Substitutions in a Nanobody Designed Against a DUF3551 Protein

The surface that the nanobody covers is made of several short helical stretches, their adjoining loops and a C-terminal tail ending in tryptophan. It belongs to a DUF3551 domain-containing protein from Xanthobacteraceae. Nothing here is measured in a laboratory: the structures and the effects of substitutions are all computed predictions.

Target sequence: MKRLFGLFVVLAALGGFSAQAQPLPEICAKKKSCFMTFDGPDRGFCQAYVEGKSCFMAFNDASDRGWCQHLREGKSCMMALDGDARRDCEAGRVPREHRRWMRLCSTW

Starting nanobody sequence: QLQLVESGGGLVQAGGSMRLSCAASRNVDLFVTGWHRQAPGKQRELVAKIIFRLPEYADSVKGRFTISRDNTKNTVYLQMNSLKVEDTAVYYCAARPISETPTYWGQGTQVTVSS

In silico complex, binder last:
């Protein structure tokens, strides 16, 4: 299954459409579950940031889980992450994929 | 249903600071929350929004305003520093579920910046 998230970002960057309000993506209307729509890492991102499932349920990858715990579940950078990721977290540098999914359904 | 109640508005000198609060009647963890403002004769415009721990600001307030949210108190804050006369407006708290379309609005609080 193709990742729809990347296509939205590419179209927004390539088209002259950036000045207009965008409708909410279909996944945000919850007509289909993240499980039914995505495979692999996109399912976890969708489950965490669109469906609000626990970060432990959404991510097997420890780094993505730690970022989710910080960004969505409110843990400090020190409690959720280590190494370079903790330093990025303390500097306010959020990974691109987490930022994209957090903003996906945040349009007004 | 979600109720939003703003507080903290009033009169302030240019260059001064003010903090707005917005108390939500329930948890807003899965809501985009934020502040809009409307000056006389102008359209309502987004000032700042926050989803989870990711804030976003209008260009006109970047570096001067800070949005934050305390989910344990169901409260959204807007710290406004280095205020200018053009920041004078009615400020509205807003919240929208990330999985639904209706936006909930507070009643608004007046912020007046005098020179």
């Amino acid at each position: 299954m193709k990742r729809l998230f990347g296509l939205f970002v590419v179209l927004a960057a390539l088209g002259g459409f950036s000045a207009q309000a965008q409708p909410l993506p279909e996944i945000c209307a919850k007509k289909k579950s993240c499980f039914m729509t995505f495979d692999g890492p996109d399912r976890g991102f969708c489950q965490a940031y669109v469906e609000g499932k626990s970060c432990f349920m959404a991510f097997n990858d420890a780094s993505d889980r730690g970022w989710c715990q910080h960004l969505r579940e409110g843990k400090s950078c020190m409690m959720a992450l280590d190494g370079d990721a903790r330093r990025d977290c303390e500097a306010g540098r959020v990974p691109r994929e987490h930022r994209r999914w957090m903003r996906l359904c945040s349009t007004w | 249903q979600l109720q939003l109640v703003e507080s903290g508005g009033g009169l302030v000198q240019a260059g001064g600071s003010m903090r707005l609060s917005c108390a939500a009647s329930r948890n807003v963890d899965l809501f985009v929350t934020g502040w809009h403002r409307q000056a006389p004769g102008k359209q309502r415009e987004l000032v700042a929004k926050i989803i989870f721990r990711l804030p976003e600001y209008a260009d006109s307030v970047k570096g001067r305003f800070t949005i934050s949210r305390d989910n344990t108190k169901n409260t959204v804050y807007l710290q406004m520093n280095s205020l200018k006369v053009e920041d004078t407006a009615v400020y509205y708290c807003a919240a929208r579920p990330i999985s639904e379309t209706p936006t909930y609005w507070g009643q608004g609080t007046q912020v007046t910046v005098s020179s």

Residues are numbered sequentially along each chain, without an antibody numbering scheme, and the nanobody's three binding loops are called CDR1, CDR2 and CDR3. Each round applies substitutions to the working design, the best binder so far, and only those that improve it are carried forward.

1. D29N alters the CDR1 aspartate that forms a salt bridge with target Arg72. In summary, the prediction is a setback. Asn29 only grazes the arginine, although binder Arg96 and Ser99 gain contacts with target Ser106 and Cys28, respectively. Because asparagine keeps the size of aspartate without its charge, the lost ion pair is the likely cause.

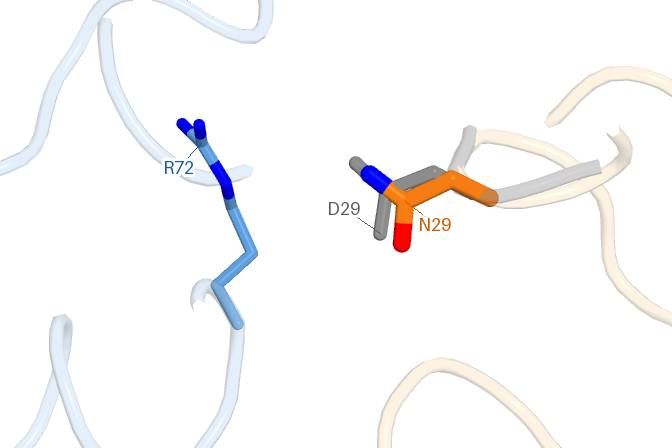
D29N is shown beside target Arg72, with the old side chain in gray, the new one in orange and the target in blue. The close-ups each come from a single predicted structure, whose polar contacts are dashed; a bond that most other predictions lack is treated as absent in the text.

2. R96M replaces a CDR3 arginine that lies against target Leu24 and Trp108 and hydrogen-bonds to the backbone of Cys105 and Thr107. In this variant, the modelled interaction is weakened. Met96 rests on target Ser106 and Trp108, but its side chain cannot donate hydrogen bonds, which suggests that nonpolar contact alone holds the tail less well.

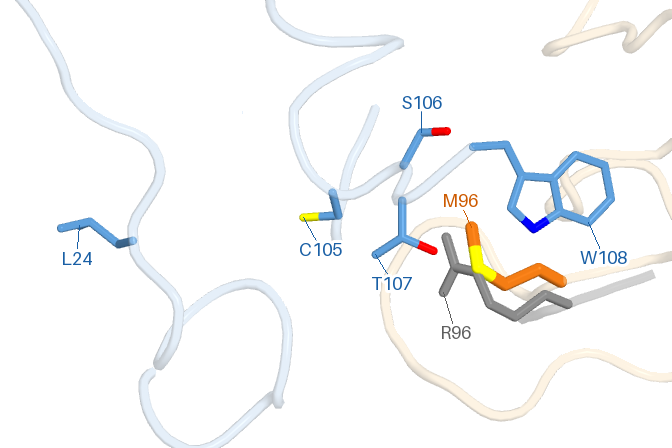
R96M is shown with target Leu24 and residues Cys105 to Trp108.

3. I51R and E56D change CDR2, where Ile51 contacts target Ser106 and Glu56 lies along target Arg103 in a salt bridge. Carrying both, the predicted complex appears less stable than that of the working design. Arg51 hydrogen-bonds to the target backbone at Tyr49 and Met102, and Asp56 keeps the bridge, but binder Arg96 loses its bond to target Cys105. Either confining a charge at 51 or shortening the acid at 56 could be responsible.

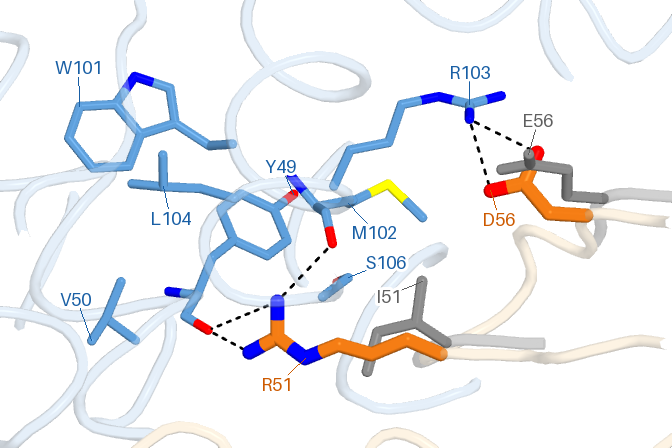
I51R and E56D are shown near target Tyr49, Met102, Arg103 and Ser106.

4. V32I and R53A are made together. Binder Val32 contacts target Ser106 and Trp108, while Arg53 lies against target His70, Leu71 and Gly74 and hydrogen-bonds to each. The pair is predicted to reduce affinity. Ile32 keeps the same partners, whereas Ala53 retains only its contact and main-chain bond with Leu71. The smaller surface at 53 is a plausible cause, though it is not tested alone.

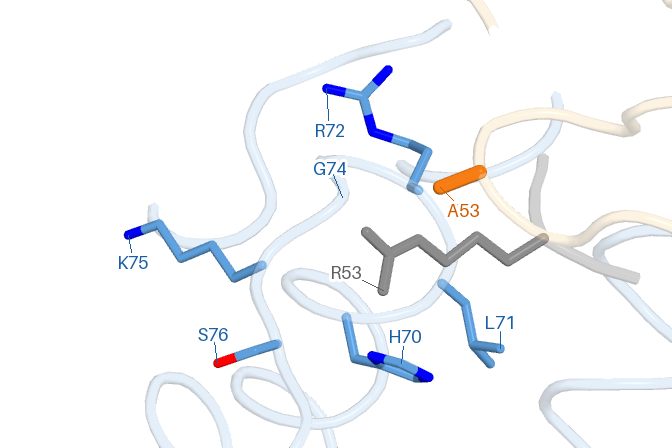
R53A is shown with target His70, Leu71, Arg72 and Gly74.

5. L30I exchanges the CDR1 leucine that rests on target Gly52 for its isomer. The computed result is a setback. Ile30 makes no consistent contact with the target. Moving the branch point may disturb the local fit in this version of the loop, although one lost contact is a thin explanation.

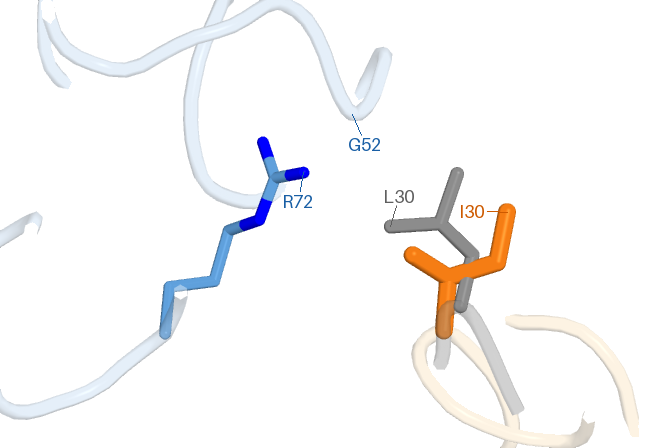
L30I is shown with target Gly52 and Arg72.

6. D29Y and E100W replace two binder acids: Asp29, the partner of target Arg72, and CDR3 Glu100, which only skims target Leu24 and Cys28. In this variant, the predicted interaction is weakened. Trp100 settles against Leu24 and forms a main-chain hydrogen bond with Cys28, while Tyr29 finds no lasting partner. As in round 1, losing the salt bridge may outweigh the gains elsewhere.

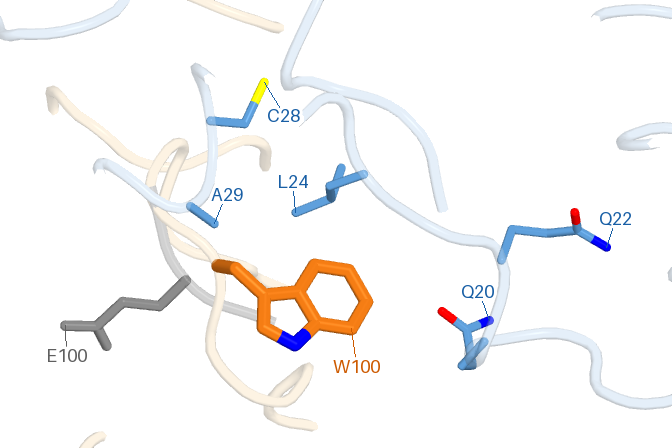
E100W is shown near target Leu24, Cys28 and Ala29.

7. F31H and R53Y alter CDR1 Phe31, which has no regular target contact, and CDR2 Arg53, which engages target His70, Leu71 and Gly74. Carrying both, the modelled complex appears more stable, and this variant becomes the working design. Tyr53 keeps the main-chain bond to Leu71 and lies along the target from Leu71 to Gly74, while His31 remains unengaged. Binder Ile51 and Thr103 also gain contacts with target Met102 and Trp108, respectively. A flat ring probably suits this helix end, but the credit cannot be divided between the substitutions.

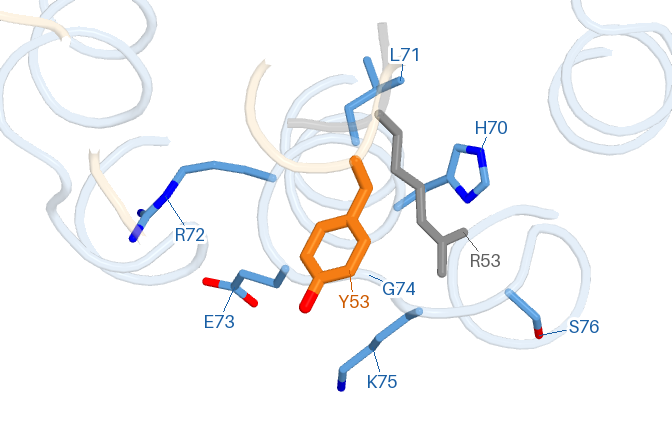
R53Y is shown with target residues His70 to Ser76.

8. E56L and I98L change Glu56, which pairs with target Arg103, and CDR3 Ile98, which lightly brushes target Tyr49, Val50, Cys105 and Ser106. The expected affinity falls sharply. The binder can no longer be placed reliably, so new contacts cannot be described. Removing the arginine's counter-charge may contribute, as may the altered shape at 98.

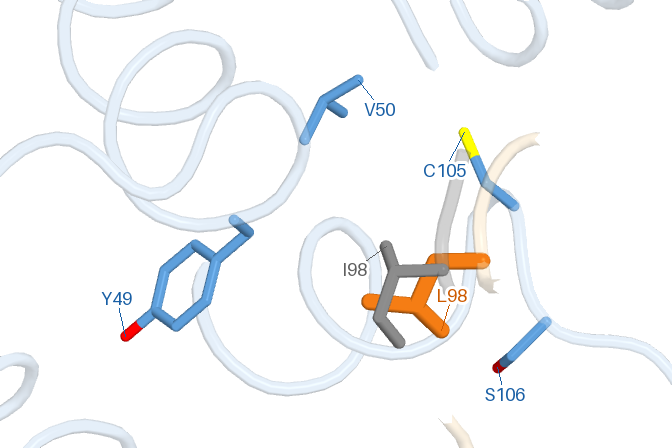
I98L is shown with target Tyr49, Val50, Cys105 and Ser106.

9. L54R and T103I replace binder Leu54, which sits on target Met102, and binder Thr103, which touches target Trp108. The prediction amounts to a large setback. No dependable binding arrangement emerges. One possibility is that an arginine at 54 is poorly suited to a nonpolar patch bordered by target Arg99 and Arg103, but T103I may also matter.

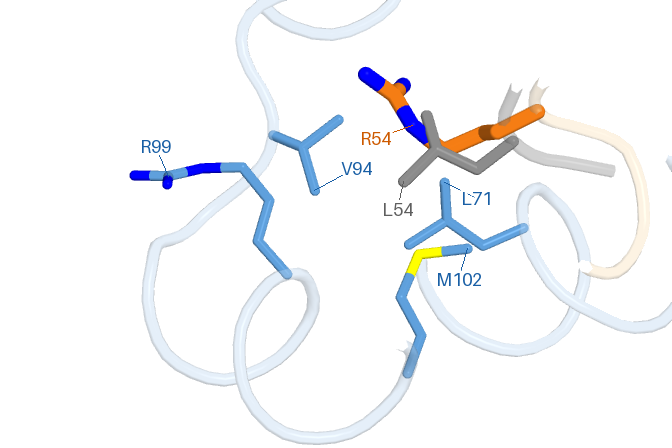
L54R is shown with target Leu71, Val94, Arg99 and Met102.

10. L30M and T33L modify CDR1, where Leu30 contacts target Gly52 and Thr33 scarcely reaches target Trp108. In this variant, the computed interaction is strengthened, and both substitutions join the working design. Met30 still rests on Gly52 and Leu33 remains at the margin of Trp108, so the contacts do not explain the gain.

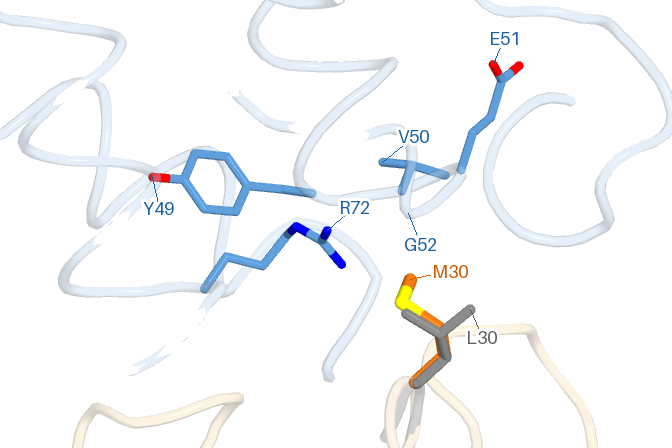
L30M is shown near target Val50, Gly52 and Arg72.

11. E56W and A94L enlarge binder Glu56, the partner of target Arg103, and binder Ala94, which adjoins target Trp108. With both, the predicted complex appears less stable than that of the working design. Trp56 has no persistent contact. Leu94 still meets Trp108, which gains binder Leu46 as a neighbour but loses binder Thr103. The missing salt bridge is a likely cost, and crowding around the target tryptophan is possible.

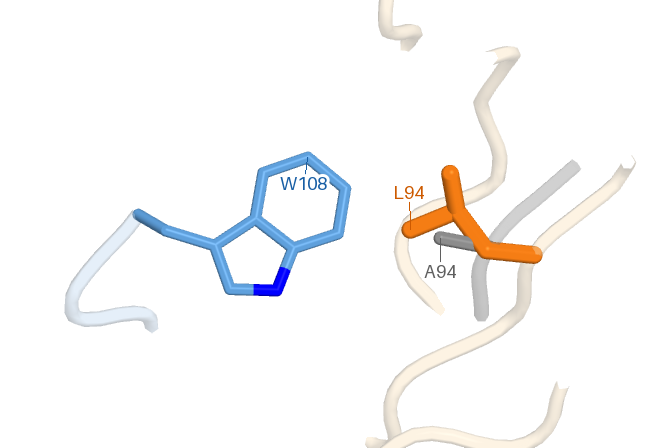
A94L is shown beside target Trp108.

12. M30T shortens the CDR1 methionine that lies on target Gly52. The change is predicted to be affinity-neutral, and the working design keeps Met30. Thr30 leaves Gly52 and merely brushes target Arg72, while binder Glu56 gains a salt bridge to target Arg99 and binder Arg96 moves a hydrogen bond from target Thr107 to Ser106. The Gly52 contact seems dispensable here, or is offset by these adjustments.

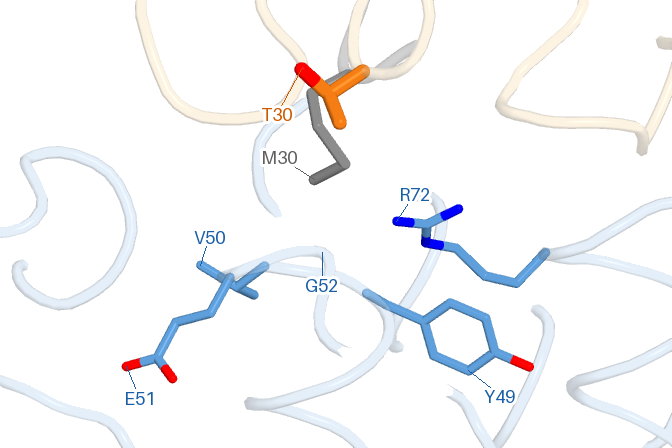
M30T is shown near target Val50, Gly52 and Arg72.

13. P97I replaces a CDR3 proline that makes no sustained contact with the target. The modelled result is an improvement, and the substitution is carried forward. Ile97 also lacks a regular partner, but the binder shifts on the target. Its Asp29 regains the salt bridge to target Arg72, which has lapsed along the way, and His31 now touches target Cys105 and hydrogen-bonds to the backbone of Met102. Binder Met30 leaves target Gly52, and Arg96 releases target Thr107 and Trp108. Removing proline's backbone constraint plausibly lets the loops settle differently.

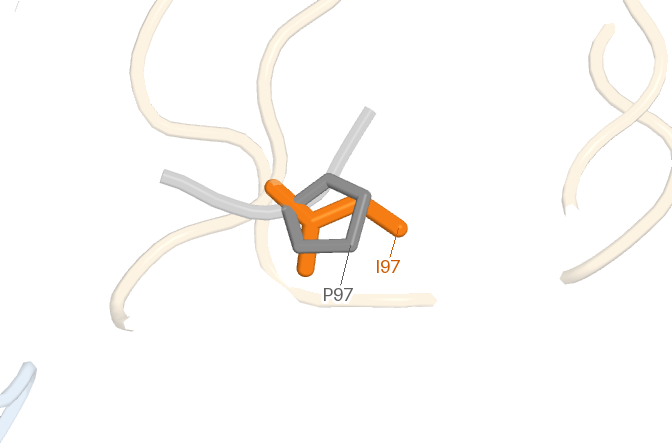
P97I is shown with no target residue close enough to be drawn.

14. I51M and S99Q lengthen binder Ile51, which contacts target Met102, and binder Ser99, which touches target Lys30 and hydrogen-bonds to the backbone of Val50. In this variant, the predicted interaction is greatly weakened. The binder moves, leaving Met51 against target Arg103 and Gln99 just within reach of target Leu24 and Thr107. The contacts that Asp29 and His31 gain in round 13 disappear, suggesting that one or both longer side chains do not fit that arrangement.

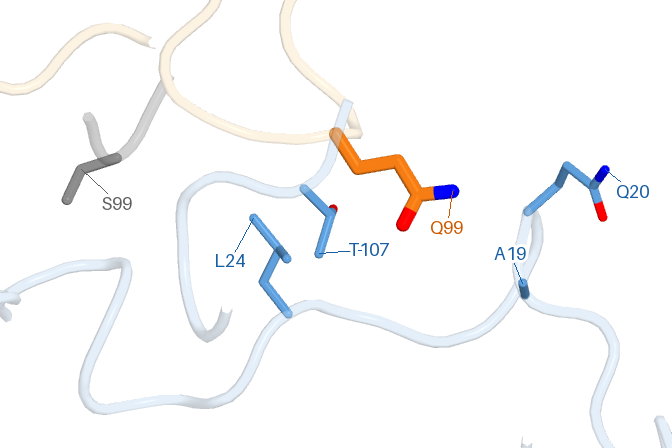
S99Q is shown near target Leu24 and Thr107, with the old binder laid onto the new pose.

15. R96S and S99T alter two CDR3 residues that hydrogen-bond to the target backbone, Arg96 at Cys105 and Ser99 at Val50. Carrying them, the computed complex appears less stable than that of the working design. Ser96 bonds to target Thr107 and touches Trp108, while Thr99 meets target Ala29. The binder shifts, losing the same Asp29 and His31 contacts and bringing its Lys49 near target Arg103. Lost backbone bonds and charge repulsion may both contribute.

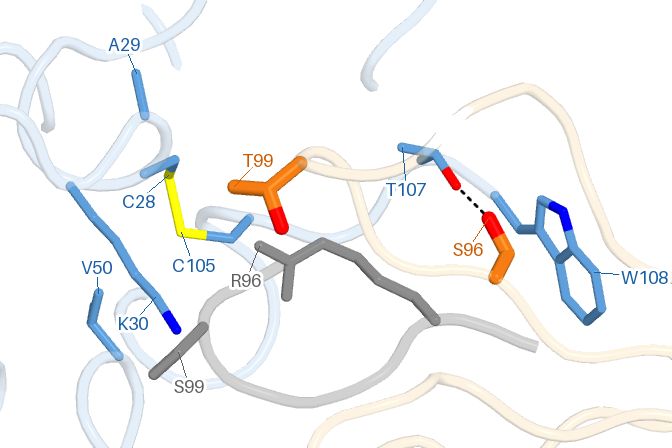
R96S and S99T are shown near target Ala29, Val50, Cys105, Thr107 and Trp108.

16. Y53A and S99G trim binder Tyr53, which covers target Leu71 to Gly74, and Ser99, which engages target Lys30 and Val50. Together they are expected to reduce affinity. Ala53 holds only Leu71, and Gly99 forms a main-chain bond with target Cys105 as the binder moves and again gives up those Asp29 and His31 contacts. As in round 4, reduced coverage at 53 is a plausible cost, although added flexibility at 99 could share the blame.

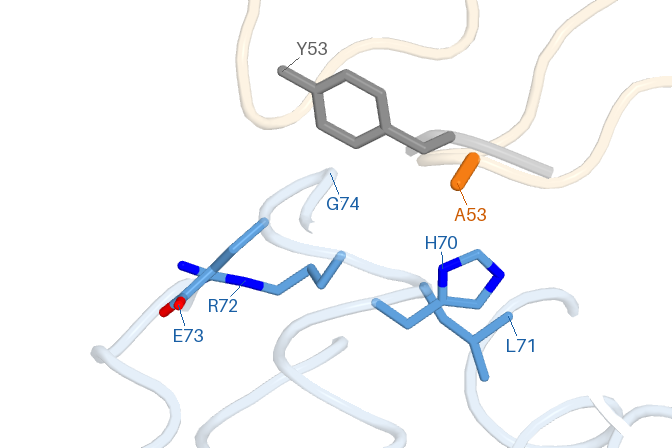
Y53A is shown with target residues His70 to Gly74.

17. H31W and L54W introduce two tryptophans. Binder His31 bonds to the backbone of target Met102 and touches Cys105 and Ser106, while Leu54 sits among target Leu71, Val94 and Met102. Overall, the prediction is a setback. Trp54 keeps those neighbours and adds target Gly92, but Trp31 is disengaged, and the shifted binder loses its salt bridges to target Arg72 and Arg99. Extra bulk at either site may displace it.

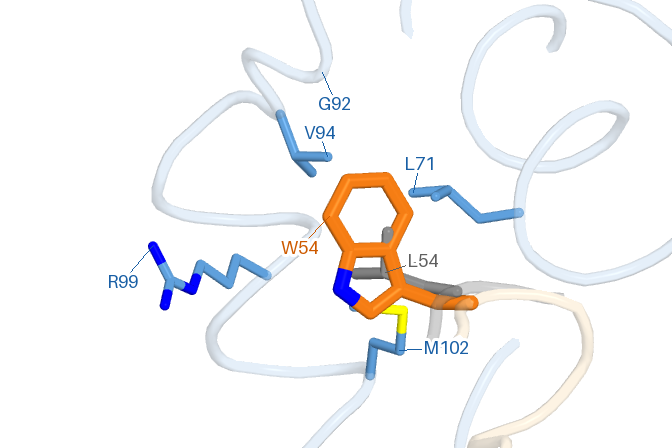
L54W is shown with target Leu71, Gly92, Val94, Arg99 and Met102.

18. F52V and T101Y change CDR2 Phe52, which nestles among target Tyr49, Arg72 and Met102, and CDR3 Thr101, which only skims target Leu24 and Cys28. In this variant, the modelled interaction is greatly weakened. The binder's position is too uncertain for contacts to be assigned. Valine probably cannot fill the space left by the ring, though an effect of Tyr101 cannot be excluded.

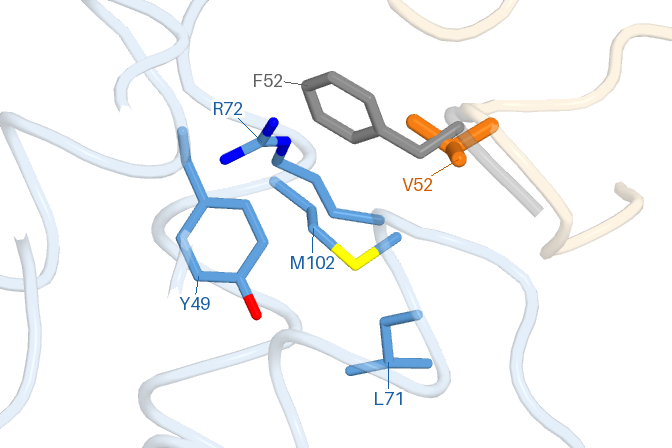
F52V is shown with target Tyr49, Leu71, Arg72 and Met102.

The best design overall is the working design from round 13, which carries L30M, F31H, T33L, R53Y and P97I. Its interface is modelled with confidence and is predicted to be far better than that of the starting nanobody.

Final sequence: QLQLVESGGGLVQAGGSMRLSCAASRNVDMHVLGWHRQAPGKQRELVAKIIFYLPEYADSVKGRFTISRDNTKNTVYLQMNSLKVEDTAVYYCAARIISETPTYWGQGTQVTVSS

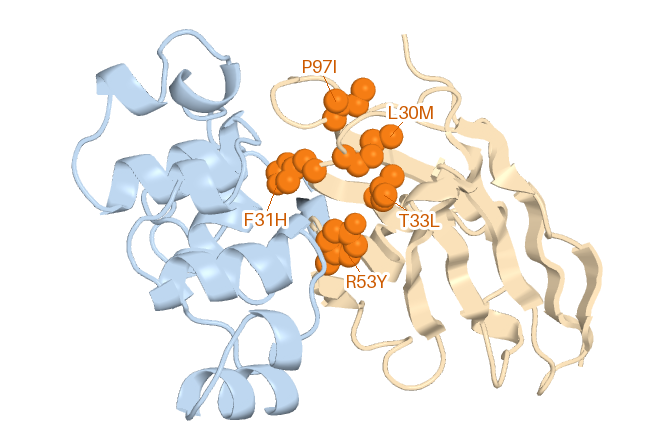
The whole final complex is shown with the target in pale blue, the binder in pale orange and the side chains that differ from the start as orange spheres.

Against this target, the predictions favor a binder with aromatic and nonpolar side chains in CDR2: phenylalanine at 52 among target Tyr49, Arg72 and Met102, tyrosine at 53 along target Leu71 to Gly74, and medium-sized aliphatic residues at 51 and 54 against Met102. They also favor acids facing the target's arginines, with binder Asp29 opposite Arg72 and Glu56 opposite Arg99 and Arg103.

Exposed target backbone is best met by hydrogen-bonding side chains, here binder His31, Arg96 and Ser99. The target's terminal Trp108 is surrounded by binder Val32, His36, Leu46, Lys49, Ala94 and Thr103. Isoleucine is preferred to proline at binder position 97, apparently through its effect on how the loops sit, while position 30 accepts methionine or threonine.

The predictions argue against neutralizing either acid, shrinking binder positions 52 or 53, removing the arginine at 96, placing positive charge at 51 or 54, and adding bulk at 31, 94 or 99. Most of these preferences rest on paired substitutions and remain tentative; only positions 29, 30, 96 and 97 are tested singly.